# Fitting an antibody to a lysine-rich terminus

Lysine poses a double problem for a binder: its tip is positively charged, but its stem is hydrocarbon. The N-terminal stretch of this target, a gamma-butyrobetaine hydroxylase-like N-terminal domain-containing protein from a Deltaproteobacteria bacterium, is crowded with lysines. All structures and outcomes here come from computation rather than experiment.

Target: MLKLKKKTKPEKILMGDELYILWQDGKESHIKYFDLRDSCPCATCIDEFSGLKKLDPKTIPKDVRPLRSEYVGNYALRVYWSDSHDTGIFHYKMLRTFNNSQ

Starting antibody Fv: VH: QVQLVQSGGGLVKPGGSLRLSCAASGFTFDDYYMSWIRQAPGKGLEWVSDIEWDGSRTEYADFVKGRLTISRDNVKNSMYLHMNSLRVEDTAVYYCARDDNRFDVWGQGTLVTVSA VL: EIVMTQSPGTLSLSPGETATLSCRASQMIEEKALAWYQQRRGQAPRLLIYGASTRATDTPDRFRGSGSGTDFILTISRLEPEDFAVYYCQYVTEYRTTFGQGTKLEIK

The predicted pose of the binder on its target:
């Protein structure tokens, strides 16, 4: 595993109306929970072999939100969702470049 | 101009101490890891230590433990190698380098000679 | 824990020839963690190649990096006098950096 870069290391993570991240280079991310949940990279949501999305967005509650989260090493955030999904580990590189759908 | 200018070094007896300095200019210093690499006369490159942009993480090669300490001062755009309990086998040219998972900028090197 | 072994130790060639320098890792490594450096006599090293195959700024296109897994190659085509130097491969992780022992490329 390579060393993290300043732009992908969080300074602050807050779970309010959206996922808020202040990065150590001063940039901010505001990530909508529905979109983050829809983008979950775990094996039940994404086929690791093909890369095709298994998760049907229609099965995600519109009011989905995190119940809690935890750090995974120094490189990722694990999120425990209100729809009982808890296998999502979101690398900071993914969060840094994350684009909300709308 | 992106550059690293080194100072310090010299001749010291075994058990002695030195501080090496590396001054950065021409880039945003606290965006980068910094590293020390050494080269004994006629030998290859040997990585010594690195330090994260804010100084919060440091790593050392196994041979270093307890004797050499890396530090940085982001106000002065400078990195240091504090050398203690020096041994004859520490005799080498010491290079500082900007570290972005590769060493793309190098200082000119500083000779440290440890001799009785 | 990973050892980088370069071969040959010394390679004797003439200007205009092609040099092939080998770097072998003791276990499989990520290509993005591999770099090559040139050190001319009396100078600091300089970065040539990173990510196994990407040329650094100002690296001439006669320098080409390749390989994957455990076996990595630096190829130098149409050798020029300034290319006779020592070459090092490097592997980096979040915990340490490891250099190979070097290959000396010398005239004849």
């Amino acid at each position: 595993m390579l060393k993290l870069k300043k732009k992908t290391k969080p300074e602050k993570i807050l779970m309010g109306d959206e996922l808020y991240i202040l990065w150590q280079d001063g940039k901010e991310s505001h990530i909508k929970y529905f979109d983050l949940r829809d983008s979950c990279p775990c094996a039940t949501c994404i086929d690791e072999f093909s890369g095709l999305k298994k998760l049907d967005p229609k099965t995600i509650p519109k009011d989905v939100r995190p119940l809690r989260s935890e750090y995974v090493g120094n490189y990722a955030l694990r999120v425990y969702w209100s729809d009982s999904h808890d296998t999502g580990i979101f690398h900071y590189k993914m969060l840094r470049t994350f684009n909300n759908s709308q | 101009q992106v550059q690293l200018v080194q100072s310090g070094g010299g001749l010291v007896k075994p058990g002695g101490s030195l501080r090496l300095s590396c001054a950065a200019s021409g880039f945003t210093f606290d965006d980068y890891y910094m590293s020390w690499i050494r080269q004994a006369p006629g030998k290859g490159l040997e990585w010594v230590s690195d330090i994260e942009w804010d100084g919060s993480r440091t790593e050392y090669a196994d041979f270093v433990k307890g004797r050499l300490t890396i530090s940085r001062d982001n106000v002065k755009n400078s990195m240091y190698l504090h050398m203690n309990s020096l041994r004859v086998e520490d005799t080498a040219v010491y290079y500082c380098a900007r570290d972005d998972n590769r060493f793309d900028v190098w200082g000119q090197g500083t000779l440290v000679t440890v001799s009785a | 824990e990973i050892v980088m072994t370069q071969s040959p130790g010394t390679l004797s060639l003439s200007p205009g020839e092609t040099a092939t320098l080998s770097c072998r890792a003791s276990q499989m490594i990520e290509e993005k963690a591999l770099a090559w450096y040139q050190q001319r006599r009396g100078q600091a090293p300089r970065l040539l190649i990173y990510g196994a195959s990407t040329r650094a700024t100002d690296t001439p296109d006669r320098f080409r990096g390749s390989g994957s897994g455990t076996d990595f190659i630096l190829t130098i085509s149409r050798l020029e006098p300034e290319d006779f130097a020592v070459y090092y491969c490097q592997y980096v992780t979040e915990y340490r950096t490891t250099f190979g022992q070097g290959t000396k490329l010398e005239i004849k």

Numbering is sequential along each chain. Each variant is compared with the template, the best design so far.

## Around target Lys3, Lys5 and Lys93

Heavy-chain Tyr33 lies against target Lys3, and light-chain Thr93 grazes target Met1 and Lys3. Is predicted binding tighter or looser after heavy-chain Y33R and light-chain T93S? Looser. No reliable pose emerges. Arginine beside a lysine may be repelled, though the two substitutions cannot be separated.

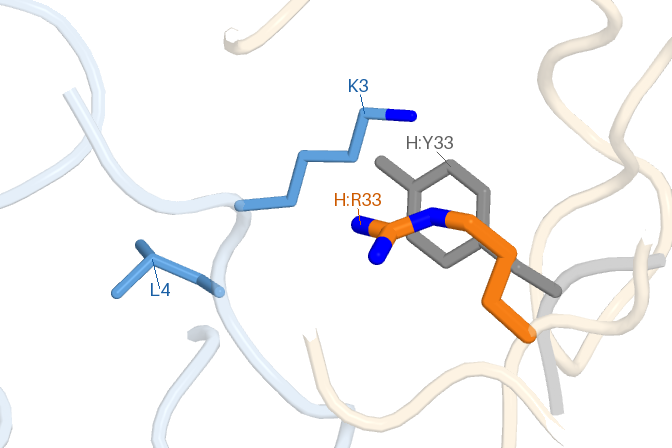
Heavy-chain Y33R near target Lys3 and Leu4, with the old side chain gray, the new one orange and target residues blue. These views use one predicted model apiece and draw its polar contacts as dashes; the text counts only contacts that most of the models share.

Heavy-chain Arg102 sits near target Lys5, while light-chain Lys32 rests on target Leu2 near Lys93. Do heavy-chain R102Y and light-chain K32D improve or worsen modelled binding? They improve it, and this pair becomes the template. Tyr102 brushes Leu2, Asp32 still rests on it, and light-chain Glu94 gains a hydrogen bond to target Asn74. Removing two positive charges from beside lysines probably outweighs a lost salt bridge between heavy-chain Asp30 and target Lys6.

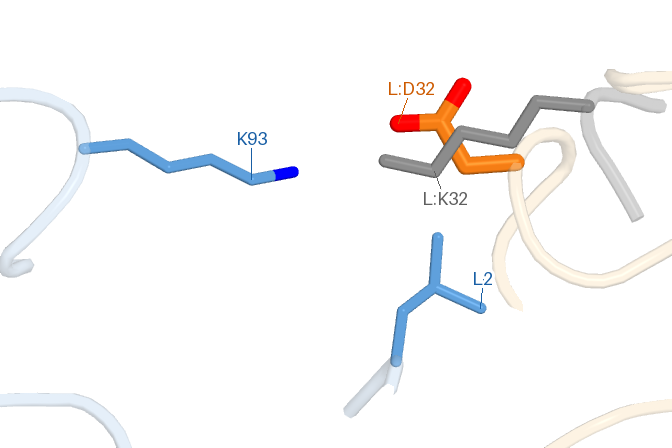
Light-chain K32D beside target Leu2 and Lys93.

## Light-chain CDR3 and the heavy-chain acids

Heavy-chain Arg57 and Tyr102 lightly touch target Asn74 and Leu2, respectively. Light-chain Glu94 contacts target Lys3 and hydrogen-bonds to Asn74 and, backbone to backbone, to Met1. Do heavy-chain R57G and Y102R with light-chain E94P reduce predicted affinity? Yes, it seems to fall sharply, leaving no dependable pose. Proline lacks both an acid and a backbone NH, and Arg102 restores a positive charge; either could contribute.

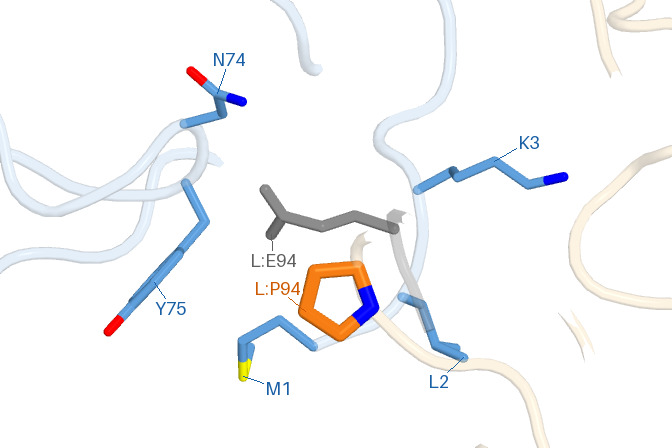
Light-chain E94P laid onto the template's pose, with target Met1, Lys3 and Asn74.

Heavy-chain Asp31 forms a salt bridge with target Lys6, and light-chain Glu94 holds the contacts just described. Should binding be tighter or looser after heavy-chain D31Y and light-chain E94T? Much looser, by prediction. The complex cannot be placed with confidence, perhaps because two acids vanish from a surface facing lysines.

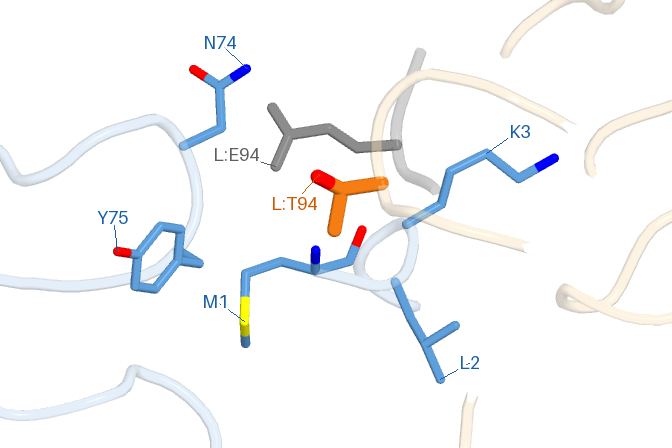
Light-chain E94T overlaid on the template's pose, near target Met1, Lys3 and Asn74.

Heavy-chain Asp31 and Asp50 pair with target Lys6 and Lys3, respectively. Do heavy-chain D31E and D50N improve or worsen computed binding? Neither; they look about neutral, and the template stays. Both salt bridges fade to glancing contacts, while heavy-chain Asn101 gains a hydrogen bond to Lys3. That bond may compensate, suggesting that neither bridge is indispensable.

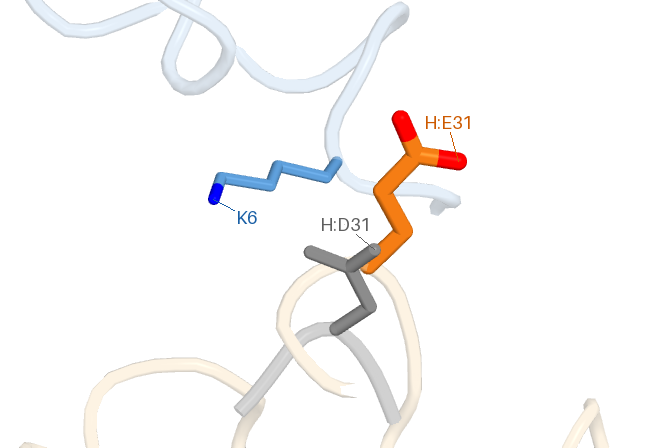
Heavy-chain D31E beside target Lys6.

## Heavy-chain CDR1 and CDR3

Heavy-chain Tyr33 leans on target Lys3. Light-chain Glu30 skims target Met1, and light-chain Thr93 skims both. Do heavy-chain Y33W and light-chain E30M and T93V reduce predicted affinity? No, it seems to rise greatly, and all three are carried forward. The pose shifts: Trp33 keeps the Lys3 contact and hydrogen-bonds to the backbone of target Leu4, Met30 meets target Tyr75, and Val93 has no lasting contact. Heavy-chain Asp30 regains its Lys6 bridge, while Asp31 trades its own for a backbone hydrogen bond. An indole suits a lysine stem and offers an NH donor, but the gain belongs to the whole set.

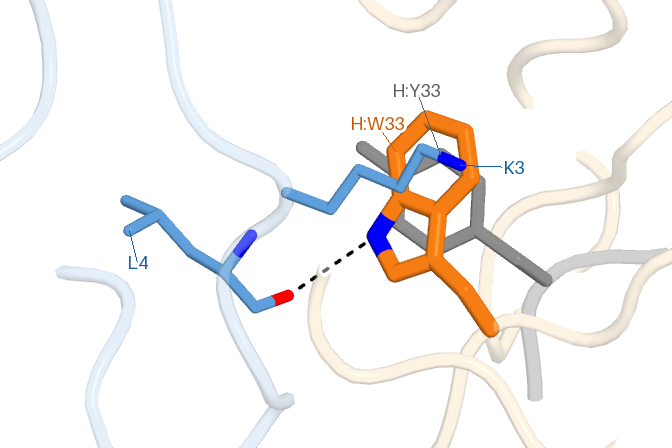
Heavy-chain Y33W with target Lys3 and Leu4.

Heavy-chain Asp100 lies against target Lys5 and pairs with its charge; light-chain Thr97 just reaches target Lys3. Is modelled binding tighter or looser after heavy-chain D100Q and light-chain T97S? Far looser, with no trustworthy pose. The lost charge is the likelier cause, although the serine may contribute.

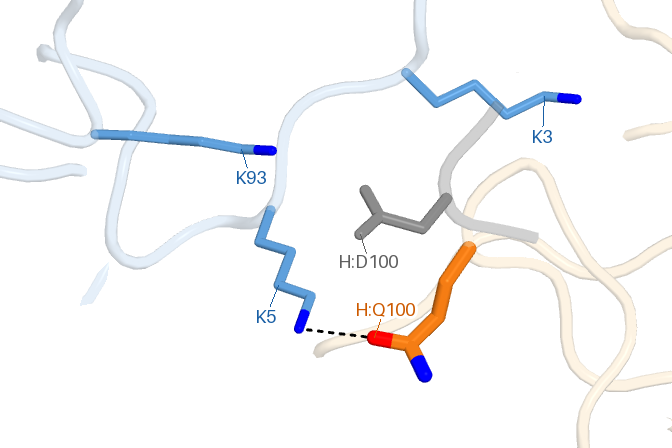
Heavy-chain D100Q among target Lys3, Lys5 and Lys93.

Heavy-chain Asp30 bridges to target Lys6, and heavy-chain Asp99 both lies against and bridges to target Lys3. Do heavy-chain D30K and D99E improve or worsen predicted binding? They worsen it greatly, and no convincing pose remains. Lys30 would face a like charge, and glutamate may be too long for position 99.

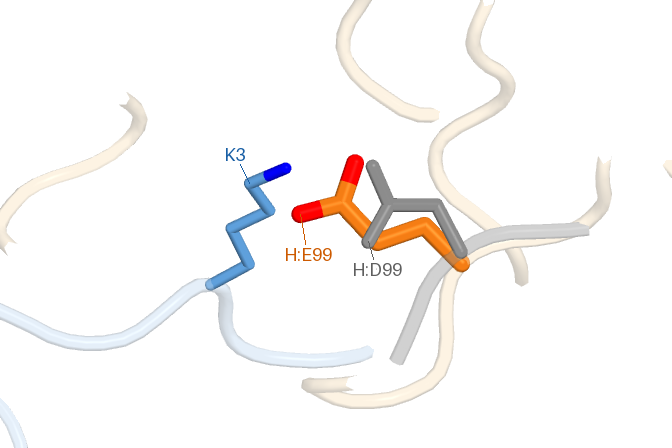
Heavy-chain D99E laid onto the template's pose at target Lys3.

Heavy-chain Tyr32 rests on target Lys5, while light-chain Ala33 has no stable contact. Do heavy-chain Y32D and light-chain A33F reduce computed affinity? No, it seems to increase, making this the template. Asp32 takes over the Lys5 salt bridge from heavy-chain Asp100, and Phe33 packs against target Leu2. Matching acid to lysine and ring to leucine plausibly offsets the new closeness of heavy-chain Arg98 to Lys5.

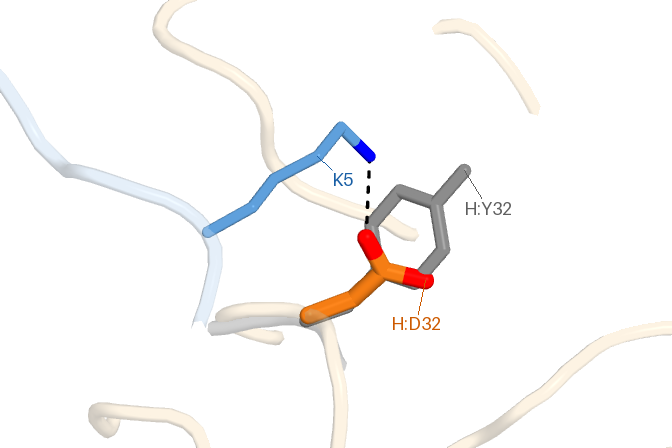
Heavy-chain Y32D beside target Lys5.

## Along the target from Met1 to Lys9

Heavy-chain Asp30 pairs with target Lys6, and light-chain Glu94 now lies against target Met1. Is predicted binding tighter or looser after heavy-chain D30Y and light-chain E94P? Looser. Tyr30 only grazes Lys6, although heavy-chain Asp31 picks up the bridge. Pro94 loses touch with the target, and neighboring Tyr95 releases target Leu2 and Lys3, so a disturbed light-chain loop may be responsible.

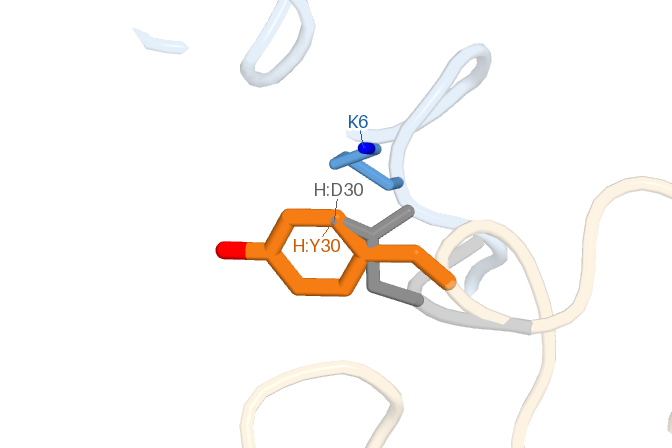
Heavy-chain D30Y near target Lys6.

Heavy-chain Asp32 bridges to target Lys5, heavy-chain Trp33 holds target Lys3 and the Leu4 backbone, and light-chain Glu94 contacts target Met1. Do heavy-chain D32Y and W33Y with light-chain E94V improve or worsen modelled binding? They worsen it severely, with no credible pose. Giving up two acids and the indole together probably costs too many attachments.

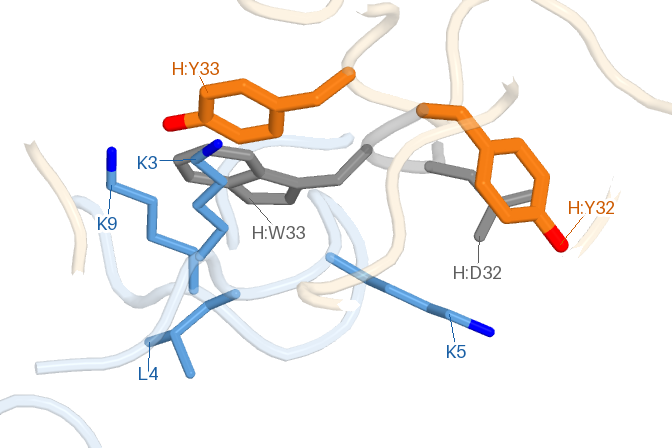
Heavy-chain W33Y and D32Y with target Lys3, Leu4, Lys5 and Lys9.

Heavy-chain Asp50 and Asp99 both pair with target Lys3. Heavy-chain Asn101 contacts target Leu2 and Lys3 and hydrogen-bonds to the latter's backbone. Do heavy-chain D50Y, D99H and N101M reduce predicted affinity? Yes, it seems to drop steeply, and no pose is reliable. Lys3 would presumably be left among bulkier groups without these polar partners.

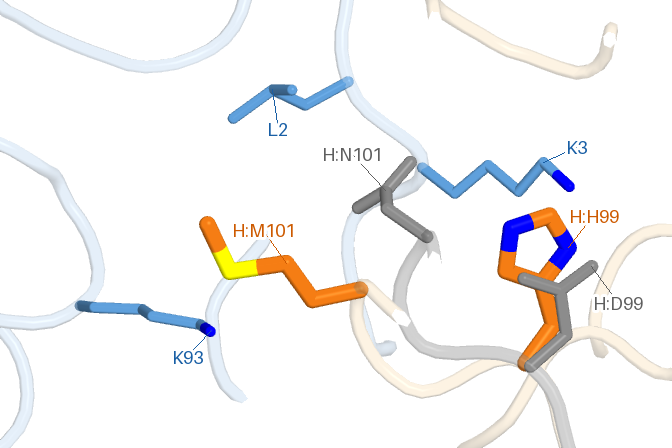
Heavy-chain N101M and D99H overlaid on the template's pose, near target Leu2, Lys3 and Lys93.

Heavy-chain Trp33 engages target Lys3 and Leu4, while light-chain Tyr95 spans target Met1, Leu2 and Lys3. Is computed binding tighter or looser after heavy-chain W33Y and light-chain Y95R? Looser. Tyr33 touches Lys3 and Leu4 but lacks the backbone hydrogen bond. Arg95 contacts only Lys3, and light-chain Glu94 releases Met1. The missing bond, reduced packing and added positive charge could each matter.

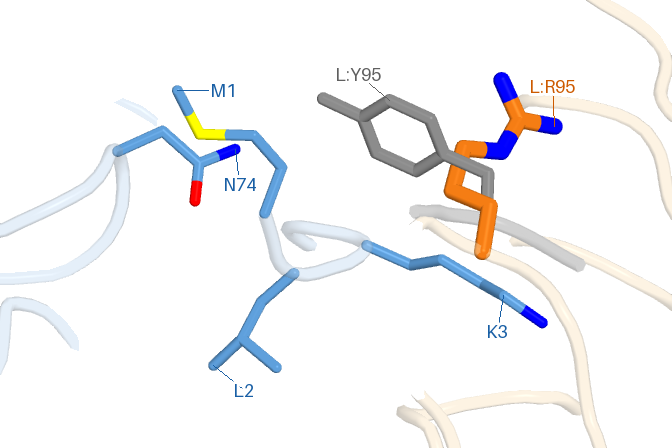
Light-chain Y95R near target Met1, Leu2, Lys3 and Asn74.

Heavy-chain Asp50 and Glu52 form salt bridges with target Lys3 and Lys9, respectively. Do heavy-chain D50M and E52D improve or worsen predicted binding? They worsen it. Neither new residue keeps a consistent contact, and light-chain Glu94 slips off target Met1. Aspartate may be too short to reach Lys9, and methionine lacks even the polarity of the asparagine tolerated earlier.

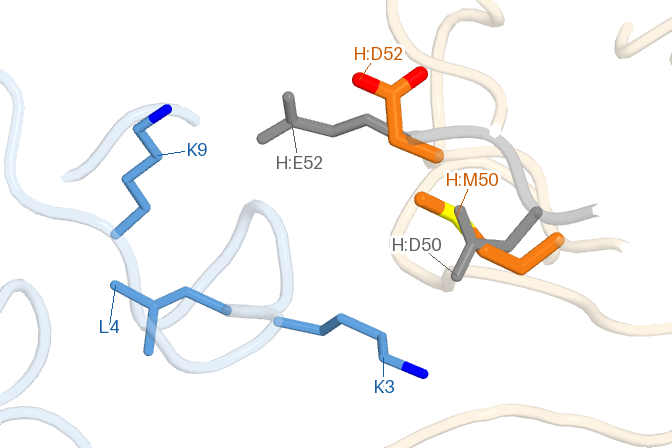
Heavy-chain E52D and D50M with target Lys3, Leu4 and Lys9.

Heavy-chain Asp99 and Asn101 hold target Lys3 by charge and backbone, and light-chain Tyr95 covers target Met1 through Lys3. Do heavy-chain D99S and N101D with light-chain Y95T reduce modelled affinity? Yes, it seems to fall sharply, without a dependable pose. A relocated acid apparently cannot make up for the lost bridge, amide and ring.

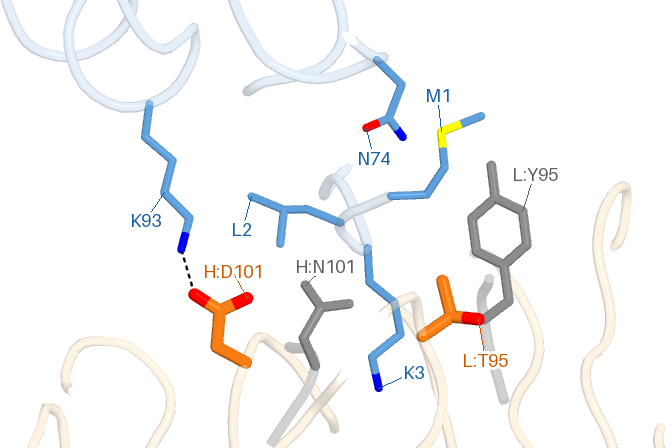
Light-chain Y95T and heavy-chain N101D laid onto the template's pose, near target Met1, Leu2, Lys3 and Lys93.

## The whole interface

The best design carries heavy-chain Y32D, Y33W and R102Y and light-chain E30M, K32D, A33F and T93V. It is predicted to bind far better than the start, with moderate confidence in the interface.

Its sequence: VH: QVQLVQSGGGLVKPGGSLRLSCAASGFTFDDDWMSWIRQAPGKGLEWVSDIEWDGSRTEYADFVKGRLTISRDNVKNSMYLHMNSLRVEDTAVYYCARDDNYFDVWGQGTLVTVSA VL: EIVMTQSPGTLSLSPGETATLSCRASQMIMEDFLAWYQQRRGQAPRLLIYGASTRATDTPDRFRGSGSGTDFILTISRLEPEDFAVYYCQYVVEYRTTFGQGTKLEIK

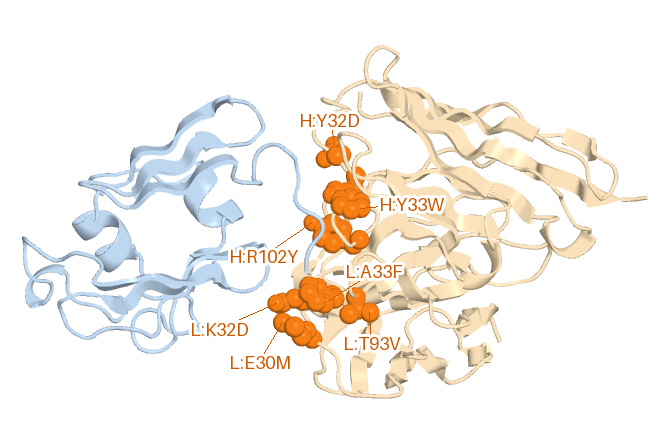
The final complex, with the target pale blue, the binder pale orange and side chains that differ from the start as orange spheres.

The predictions favor acids placed for the target's lysines: heavy-chain Asp50 and Asp99 for Lys3, Asp32 for Lys5, Asp30 for Lys6, Glu52 for Lys9 and Asp100 for Lys93. They favor aromatic rings along the nonpolar surfaces, with heavy-chain Trp33 and Trp53 on target Lys3 through Lys6, and light-chain Phe33 and Tyr95 on target Met1 through Lys3. Heavy-chain Asp31, Trp33, Trp53 and Asn101 also hydrogen-bond to the target's backbone.

Because substitutions always come in groups, single-position preferences remain inferences. The predictions argue against adding positive charge near the lysines, stripping several partners from target Lys3, changing the length of heavy-chain Glu52 or Asp99, or replacing light-chain Glu94 with proline, threonine or valine.